# Tuning a nanobody against a Paenibacillaceae phage lipoprotein

The starting design was a nanobody (VHH) that sat against a phage lipoprotein from Paenibacillaceae, mainly through CDR2 and CDR3, with help from CDR1 and the framework. Nothing was measured in a lab: every structure and outcome here was computed. Numbering runs sequentially along each chain, not by an antibody scheme.

Target: MGKKTLQFIVTLGLLGSLLAGCSSGNNGSNEEIKQLKQEIAALKEENEKLKQANGPESEEHEAAEKEALAEEPEQTPEPDSGLAAELNKAVTIADFAEFTVTGTKFAKIVKPSKPGTFYTYYEAKEPDTTYLAITIKLKSLLESGKSADRFADVTVKYNDKYEYNTFSTIEDQGGADFTYTNITSIEPLKTATLLYLAEVPTEVETGTSPLKAVISMNDKEYELIIR

Starting design: QVQLVEYGGGSVQAGGYLRLSCVASGSSISGYLMGWYRQAPGKERELVASINYFLITNYADSVKGRFTISRDNAKNTVYLQMNSLKPEDTAVYYCAAKHALSTDKVYWGQGTQVTVSS

This is the structural model for those sequences.
């Protein structure tokens, strides 16, 4: 029996400082966040023990890890917000990425754009739900590869009141299948097709209330008006 | 490259059960989308069930609630538990594999016959 729990409204208020890129694209509850913080603390302690035991041959990993752990984000103002994204209009974030929202679509079953013989697809399992799929064509402007799941976070806001998280997937070359954003790197100057999927009540598709996506990328927030 | 061999086919009466196994060799299946297809005589091969890298499953409508796909990456094996079998489930069942990070190449087993008599 495959009972899936849907979490449509979870806003955790923890940004980037503890766990970027939670697996499977779902935001966890406060209890899940506490468990993740405990795991991070345990891993930090284990790493310190390993550094004491391993000596110099782990210096390269230690230096990178220390830099990541010790380097807090600069204390910058809140991310820029109120920026607009428009369907089929490119947005450039200097030295980071160029992105274009190429589609928004409701579908009970989300398939790759040119499905092959055997492919991954995503079906909304609950009877009164559907997927809202937001397609983003993204070109990396970085000097090194970056995991596809680390470019953006996307949320859906319905009626300026209800918020739905997305999870991401990525089309393979040619659009025949989906693969996974957490194991796929987007290399410098390469373009990928990303999909951000929110499972939402059917009312979100059939109703007339305002609907938008909030795209968070490189400390900037862009609003895409869907309806 | 991965090679797939199906086991567990056979003949049963309607209402019975079978468990199919697909044993992989040549590569670990941990990075693969895995699935079961079936083909009855004179019909197109159809997807029965799939299970991806994150254990997300999909089922054909005709088998939902009766069939369960699972994987054991340590044994390099995918299973199809088939309960409440019906005569229309009679087909050759094929295991399929596609790597999550590679091209459109799909690897197929040679198939195992399932026959459900009324």
């Amino acid at each position: 029996m495959g009972k899936k729990t849907l979490q449509f409204i979870v806003t955790l208020g923890l940004l980037g400082s503890l766990l970027a890129g939670c697996s499977s694209g779902n935001n966890g509850s406060n209890e899940e966040i506490k468990q993740l913080k405990q795991e991070i603390a345990a891993l930090k302690e284990e790493n310190e023990k390993l550094k004491q035991a391993n000596g110099p041959e782990s210096e390269e990993h230690e230096a990178a890890e220390k830099e990541a752990l010790a380097e807090e984000p600069e204390q910058t103002p809140e991310p820029d917000s109120g920026l607009a994204a428009e369907l089929n209009k490119a947005v450039t974030i200097a030295d980071f990425a160029e992105f274009t929202v190429t589609g928004t679509k409701f579908a009970k079953i989300v398939k790759p754009s040119k499905p092959g013989t055997f492919y991954t697809y995503y079906e909304a399992k609950e009877p009164d739900t559907t997927y809202l799929a937001i397609t983003i064509k993204l070109k990396s402007l970085l000097e090194s590869g970056k995991s596809a799941d680390r470019f953006a976070d996307v949320t859906v806001k319905y009626n300026d009141k209800y918020e739905y998280n997305t999870f991401s997937t990525i089309e393979d070359q040619g659009g025949a299948d989906f693969t996974y954003t957490n194991i796929t790197s987007i290399e410098p100057l390469k373009t990928a097709t990303l999909l951000y999927l929110a499972e939402v009540p059917t009312e979100v598709e059939t109703g007339t209330s305002p609907l938008k996506a909030v795209i968070s990328m490189n400390d900037k927030e862009y609003e895409l008006i869907i309806r | 490259q991965v090679q797939l061999v199906e086991y567990g086919g056979g003949s049963v009466q309607a209402g019975g059960y079978l468990r199919l196994s697909c044993v992989a060799s040549g590569s670990s299946i941990s990075g693969y989308l895995m699935g079961w297809y079936r083909q009855a005589p004179g019909k197109e091969r159809e997807l029965v069930a799939s299970i991806n890298y994150f254990l997300i499953t999909n089922y054909a409508d005709s088998v939902k609630g009766r069939f369960t796909i699972s994987r054991d990456n340590a044994k390099n094996t995918v299973y199809l538990q088939m309960n409440s079998l019906k005569p229309e489930d009679t087909a050759v069942y094929y295991c399929a594999a596609k790597h999550a990070l590679s091209t459109d190449k799909v690897y197929w087993g040679q198939g195992t016959q399932v026959t459900v008599s009324s």

The binder's Leu33, Tyr37, Ser50, Ala96, Lys98 and Val106 surrounded the target's loop residue Phe118, while Asn52, Tyr53, Phe54 and Ala100 gathered around the target's Tyr180. The binder's Lys64 and Lys98 formed salt bridges with the target's Glu123 and Asp177, respectively. Each design below was built from the best one so far, the working design, and compared with it.

## 1. S50D + Y53W + F54P + S102A

In CDR2, Ser50 had rested against the target's Phe118, and Tyr53 and Phe54 against its Tyr180. Ser102 in CDR3 had only grazed the target's Asp172. The short version: much worse predicted binding.

The model could not place this binder reliably. A charge beside Phe118 or a backbone-constraining proline could have been responsible, but the changes were not separated.

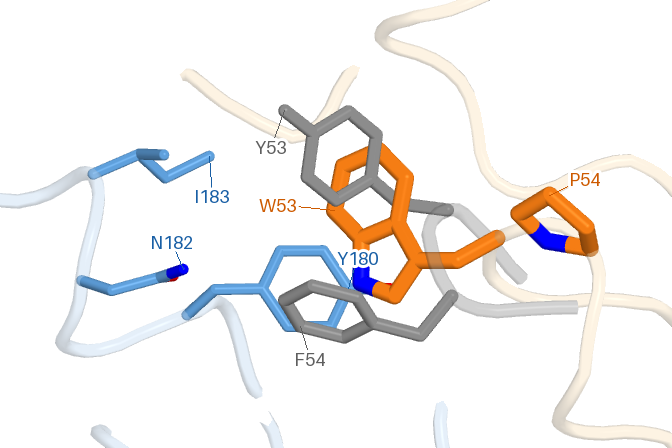
Y53W and F54P near the target's Tyr180, Asn182 and Ile183, with old side chains gray, new ones orange and target residues blue. These views use one predicted model apiece and draw its polar contacts as dashes; only those that persist from model to model count as bonds in the text.

## 2. G35L + Y53D

Gly35 in CDR1 had brushed the target's Phe118, and Tyr53 had leaned on its Tyr180. For binding to the target, this pair was predicted to be strongly unfavorable.

No dependable complex emerged. Leucine may have crowded the space around Phe118, and aspartate was plausibly a poor neighbor for an aromatic ring.

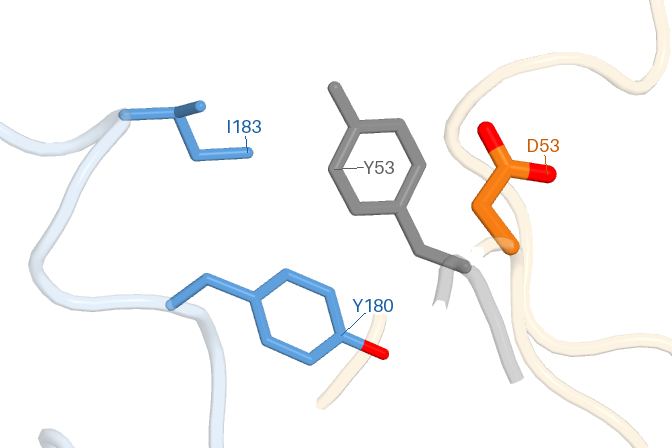
Y53D beside the target's Tyr180 and Ile183.

## 3. Y53G + I56F + Y59Q + L101I

In CDR2, Tyr53 had met the target's Tyr180, Ile56 had no steady partner, and Tyr59 had skimmed the target's Tyr121. Leu101 in CDR3 had touched the target's Ile183. The modeled complex suggested that these changes left binding about the same, and they were not kept.

In a shifted pose, Gly53 hydrogen-bonded to Tyr180 through its backbone, Phe56 reached the target's Tyr122 and Phe167, and Gln59 bonded to its Lys125. Ile101 still met Ile183, but the binder's Tyr37 lost its bond to the target's Thr117 backbone. Gains and losses may have canceled.

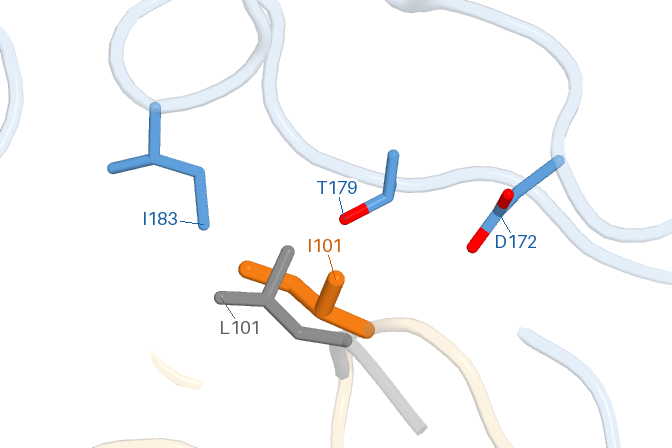
L101I with the target's Asp172, Thr179 and Ile183.

## 4. M34V + N52D + Y53G + I56T

Met34 in CDR1 had just reached the target's Phe118. Asn52 had hydrogen-bonded to the target's Tyr180, Tyr53 had lain against that ring, and Ile56 had no regular contact. With these changes, the binder was expected to grip far more loosely.

Its placement was uncertain. Since design 3 had tolerated Y53G, the other changes were more suspect, perhaps especially the new charge beside Tyr180.

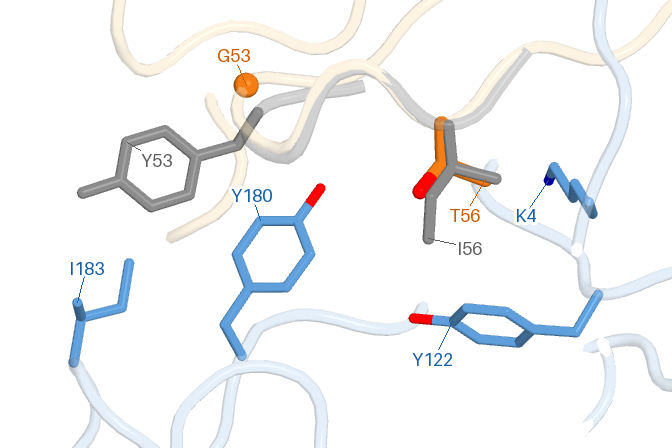
Y53G and I56T with the target's Tyr122, Tyr180 and Ile183.

## 5. L33I + A96Y + D104E + V106D

Leu33 in CDR1 had spanned the target's Phe118, Tyr119 and Thr120. In CDR3, Ala96 and Val106 had flanked Phe118, while Asp104 had no lasting contact. In short, binding was predicted to be much worse.

The model found no convincing arrangement. A bulky tyrosine and a charged aspartate probably suited the snug, nonpolar surroundings of Phe118 poorly.

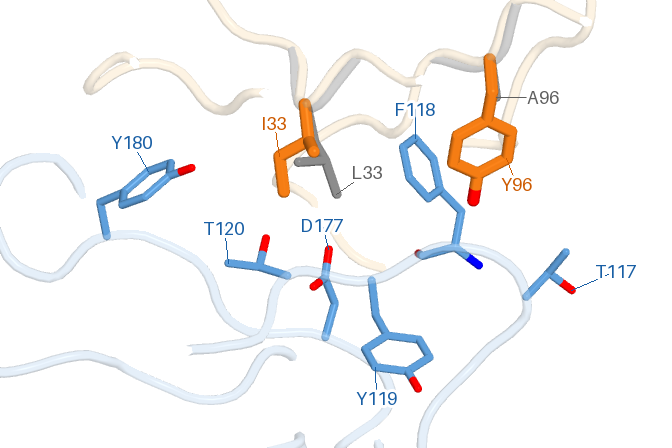
L33I and A96Y around the target's Phe118, Tyr119 and Thr120.

## 6. G31I + F54L + A100V + L101S

Gly31 in CDR1 had no steady contact. Phe54 and Ala100 had touched the target's Tyr180, with Ala100 also bonding through its backbone to the target's Thr179, and Leu101 had met its Ile183. The predicted effect on binding was strongly favorable, and this became the working design.

The pose shifted. Val100 kept alanine's contacts and added Ile183, Leu54 stayed on Tyr180, and the binder's Tyr53 gained a hydrogen bond to the target's Asn182. Neither Ile31 nor Ser101 had a steady partner. Valine's extra nonpolar bulk may have filled the interface better, though no design isolated it.

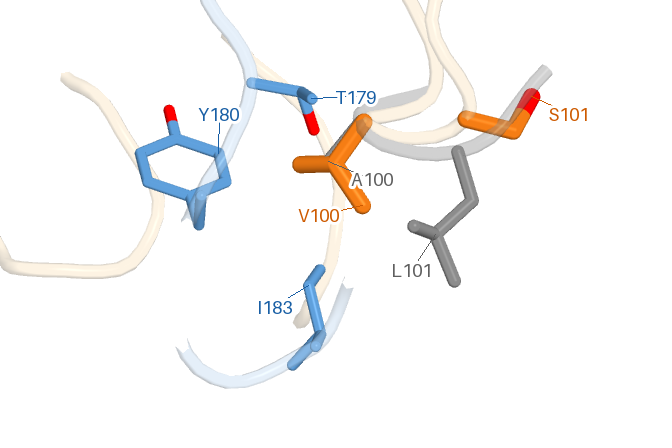
A100V and L101S beside the target's Thr179, Tyr180 and Ile183.

## 7. L54F + S101Q

Leu54 had rested on the target's Tyr180, while Ser101 had held nothing consistently. The modeled complex suggested that this pair tightened binding, so both changes were carried forward.

The restored Phe54 sat on Tyr180, and Gln101 lay against the target's Ile183 and hydrogen-bonded to its backbone. As the pose moved, Tyr53 lost the target's Asn182 and Val100 lost Ile183. Glutamine's reach and amide tip may have outweighed those losses, possibly helped by the aromatic ring at 54.

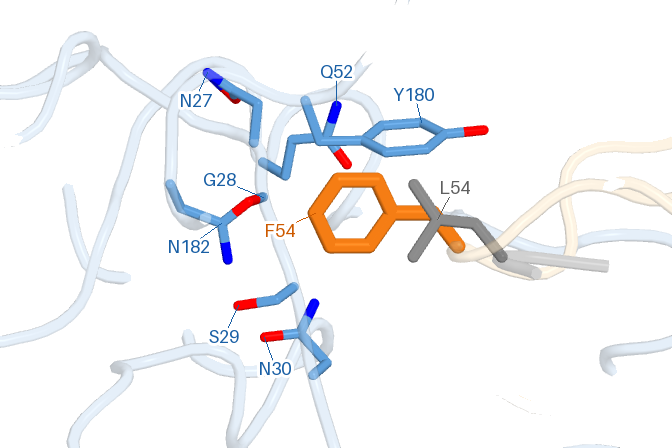
L54F with nearby target residues, including Tyr180 and Asn182.

## 8. L55S

Leu55 in CDR2 had made no steady contact with the target. Once it became serine, the binder was predicted to grip more tightly, and this became the working design.

Ser55 had no steady contact either, so direct contacts did not explain the gain. The pose shifted, hinting at an indirect effect on how CDR2 sat.

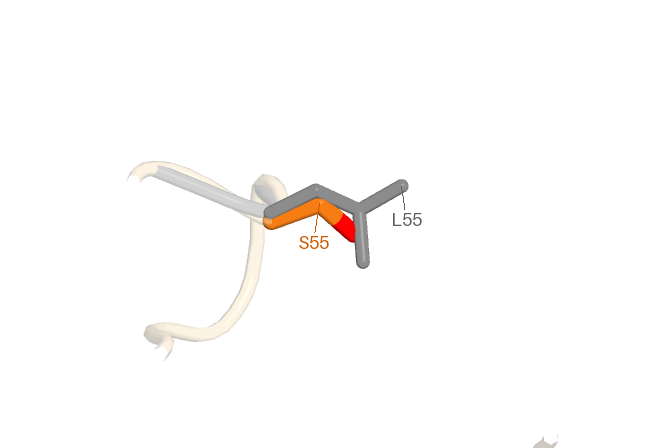
L55S, with no target residue close enough to be drawn.

## 9. L33M + G35I + F54L + N58R

Leu33 had touched the target's Phe118 and Tyr119, Gly35 had grazed Phe118, and Phe54 had met the target's Tyr180. Asn58 in CDR2 had lain against the target's Tyr121 and bonded to its backbone. The short version: binding was predicted to be far weaker.

No trustworthy pose resulted. Leu54 had been acceptable in design 6, so crowding near Phe118 or losing asparagine's bond seemed likelier causes.

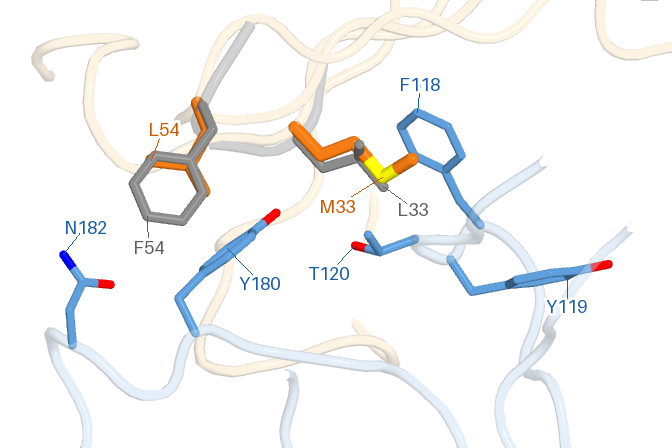
F54L and L33M with the target's Phe118, Tyr119 and Tyr180.

## 10. Y53F

By now Tyr53 had settled against the target's Tyr180 and Ile183, with a backbone hydrogen bond to Tyr180. Removing its hydroxyl was computed to be unfavorable for binding.

Phe53 kept both interactions with Tyr180 but lost Ile183 as the pose shifted. The hydroxyl may have helped seat the ring. That benefit probably depended on context, since design 3 had managed with glycine here.

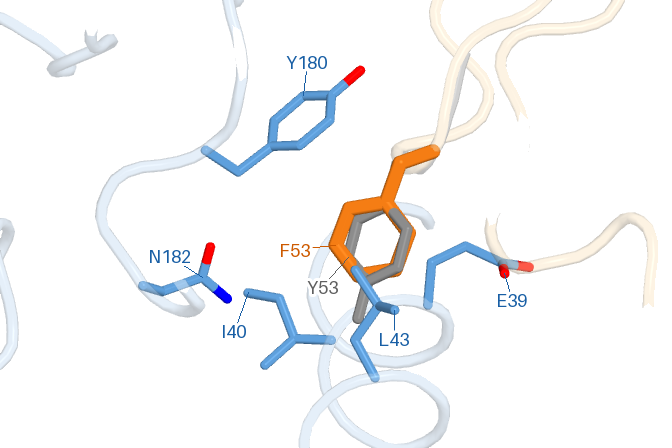
Y53F with target residues including Tyr180 and Asn182.

## 11. L33D + F54I

Leu33 had lain against the target's Phe118 and Tyr119, and Phe54 against its Tyr180. The modeled complex suggested that this pair loosened binding greatly.

The binder adopted a different pose. Asp33 left its old partners to touch and hydrogen-bond with Tyr180, while Ile54 had no steady contact. The new bond apparently could not replace the lost nonpolar packing.

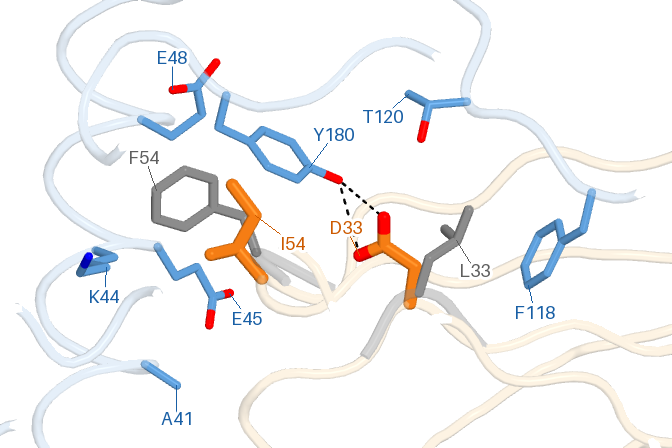
F54I and L33D with target residues including Phe118, Thr120 and Tyr180.

## 12. L33F + N58S

Leu33 had contacted the target's Phe118 and Tyr119, and Asn58 had held the backbone and side of its Tyr121. With both replaced, the predicted grip was far looser.

The model did not settle on a complex. Phenylalanine may have been too large for leucine's space, or serine too short to reach Tyr121.

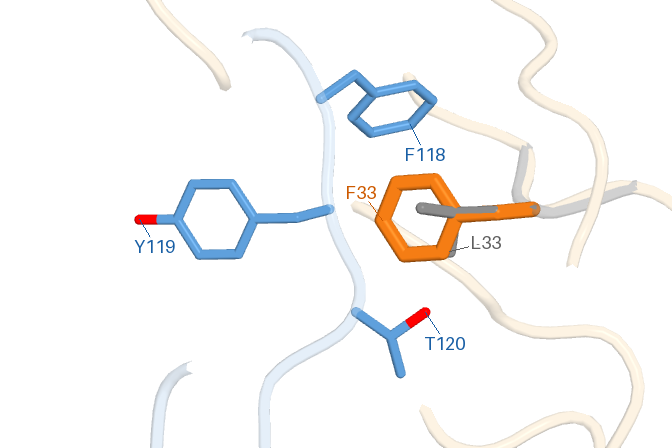
L33F beside the target's Phe118, Tyr119 and Thr120.

## 13. L33Q + Y53H + T57D + N58R

Leu33 had met the target's Phe118 and Tyr119, and Tyr53 its Tyr180 and Ile183. Thr57 had bonded through its backbone to the target's Lys125, and Asn58 to the target's Tyr121 backbone. In brief, the expected binding was much poorer.

The binder's position was unresolved. Aspartate near Lys125 might look attractive, but any benefit was hidden in a set that disturbed both aromatic patches.

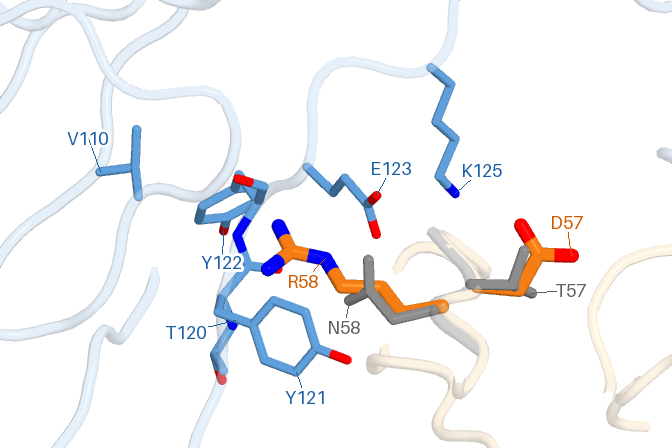
N58R and T57D near the target's Tyr121, Glu123 and Lys125.

## 14. F54L + Q101E

Phe54 had leaned on the target's Tyr180, and Gln101 had touched its Ile183 and bonded to that residue's backbone. Against the target, the pair was predicted to be strongly unfavorable.

Leu54 kept Tyr180, but Glu101 had no steady contact, and in the shifted pose the binder's Ile56 lost the target's Tyr122. With leucine tolerated in design 6, glutamate was the likelier cause. It lacks glutamine's hydrogen-bond donor and may have been repelled by the target's nearby Asp172.

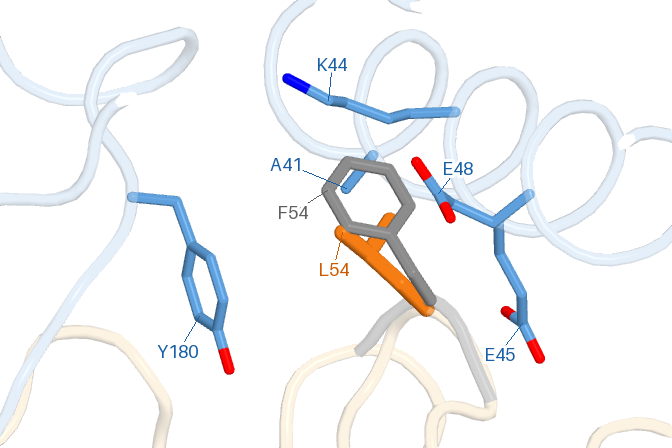
F54L with target residues including Tyr180.

## 15. S50N + F54Y + I56V + Y59N

These CDR2 residues had each met the target: Ser50 at Phe118, Phe54 at Tyr180, Ile56 at Tyr122 and Tyr59, lightly, at Tyr121. The modeled complex pointed to much looser binding.

Asn50, Tyr54 and Asn59 kept those contacts, and Tyr54 added a hydrogen bond to the target's Asn182. The pose shifted, bringing the binder's Leu47 onto Tyr121, while the shorter Val56 lost Tyr122. That loss may have mattered, but the contacts did not explain so large a drop.

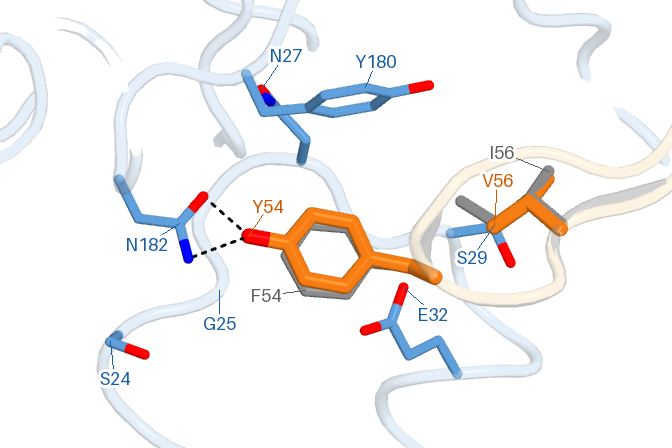
F54Y and I56V with target residues including Tyr180 and Asn182.

## 16. A96K

Ala96, at the base of CDR3, had sat against the target's Phe118. Once it became lysine, the binder was expected to hold far less tightly.

No reliable pose was found. This single change suggested that a long, charged side chain did not fit beside Phe118, in line with the tyrosine in design 5.

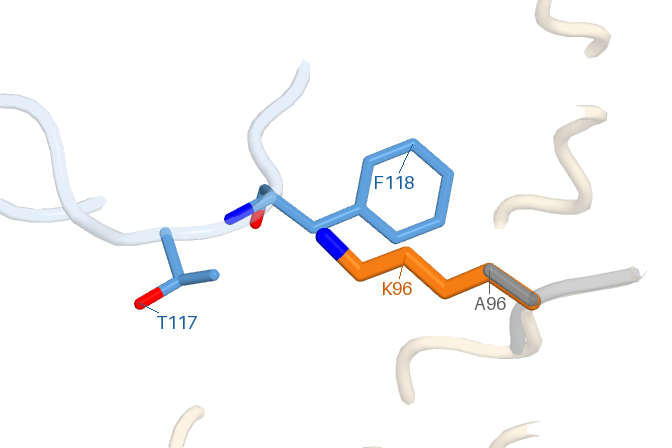
A96K next to the target's Thr117 and Phe118.

## 17. N52M + N58V + Y59F + S102Q

Asn52 had lightly touched the target's Thr120, Tyr122 and Tyr180. Asn58 had bonded to the target's Tyr121 backbone, Tyr59 had brushed that residue, and Ser102 had made a backbone bond to the target's Gln173. The short version: far worse predicted binding.

The model could not position the binder with confidence. Valine cannot make asparagine's side-chain bond, though the other changes may have contributed.

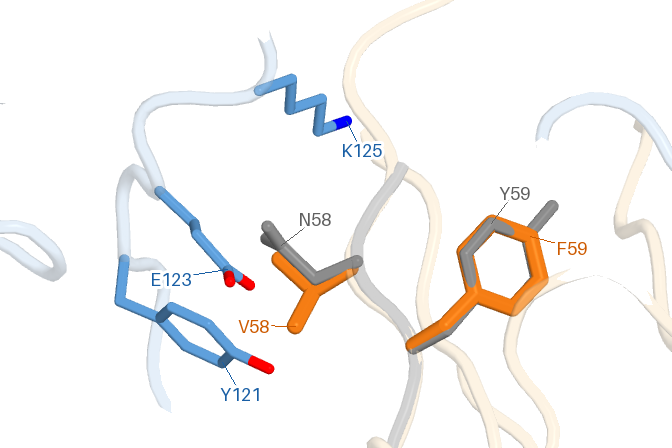
N58V and Y59F near the target's Tyr121, Glu123 and Lys125.

## The best design and what the target wants

Design 8 was the best overall, with a confidently modeled interface and far better predicted binding than the start. It carried G31I + L55S + A100V + L101Q.

Final design: QVQLVEYGGGSVQAGGYLRLSCVASGSSISIYLMGWYRQAPGKERELVASINYFSITNYADSVKGRFTISRDNAKNTVYLQMNSLKPEDTAVYYCAAKHVQSTDKVYWGQGTQVTVSS

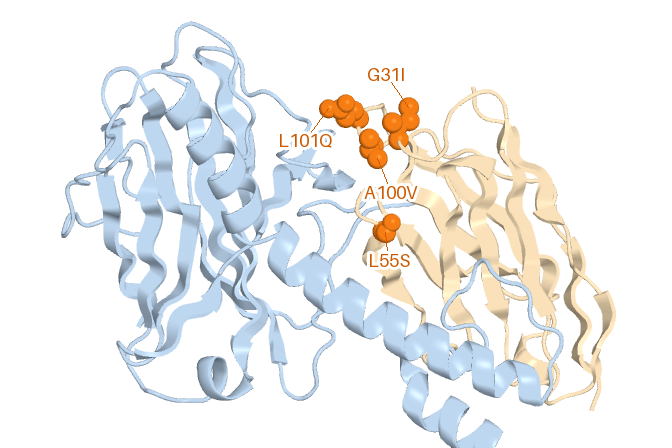
The final complex, with the target pale blue, the binder pale orange and side chains that differ from the start as orange spheres.

The predictions favored a close, largely nonpolar fit around the target's Phe118, made by the binder's Leu33, Tyr37, Ser50, Ala96 and Val106, with glycine left at 35. Added bulk or charge there accompanied large predicted losses, although only A96K was tested alone.

Around the target's Tyr180 and Ile183, they favored tyrosine over phenylalanine at binder position 53, phenylalanine or possibly leucine at 54, compact valine at 100 and neutral glutamine at 101. Designs with an acid at 52, 53 or 101 all fared poorly, always alongside other changes. Serine was preferred to leucine at 55, despite lacking a steady contact.

Along the target's Tyr121 to Lys125, the favored binder kept Ile56 on Tyr122, Thr57's backbone bond to Lys125 and Asn58's bond to Tyr121. Every design replacing Asn58 lost its pose, though none did so in isolation. The salt bridges from the binder's Lys64 and Lys98 to the target's Glu123 and Asp177 persisted but were never tested. Overall, the predictions favored preserving the fit around the aromatic residues, and an extra hydrogen bond was no guarantee of improvement.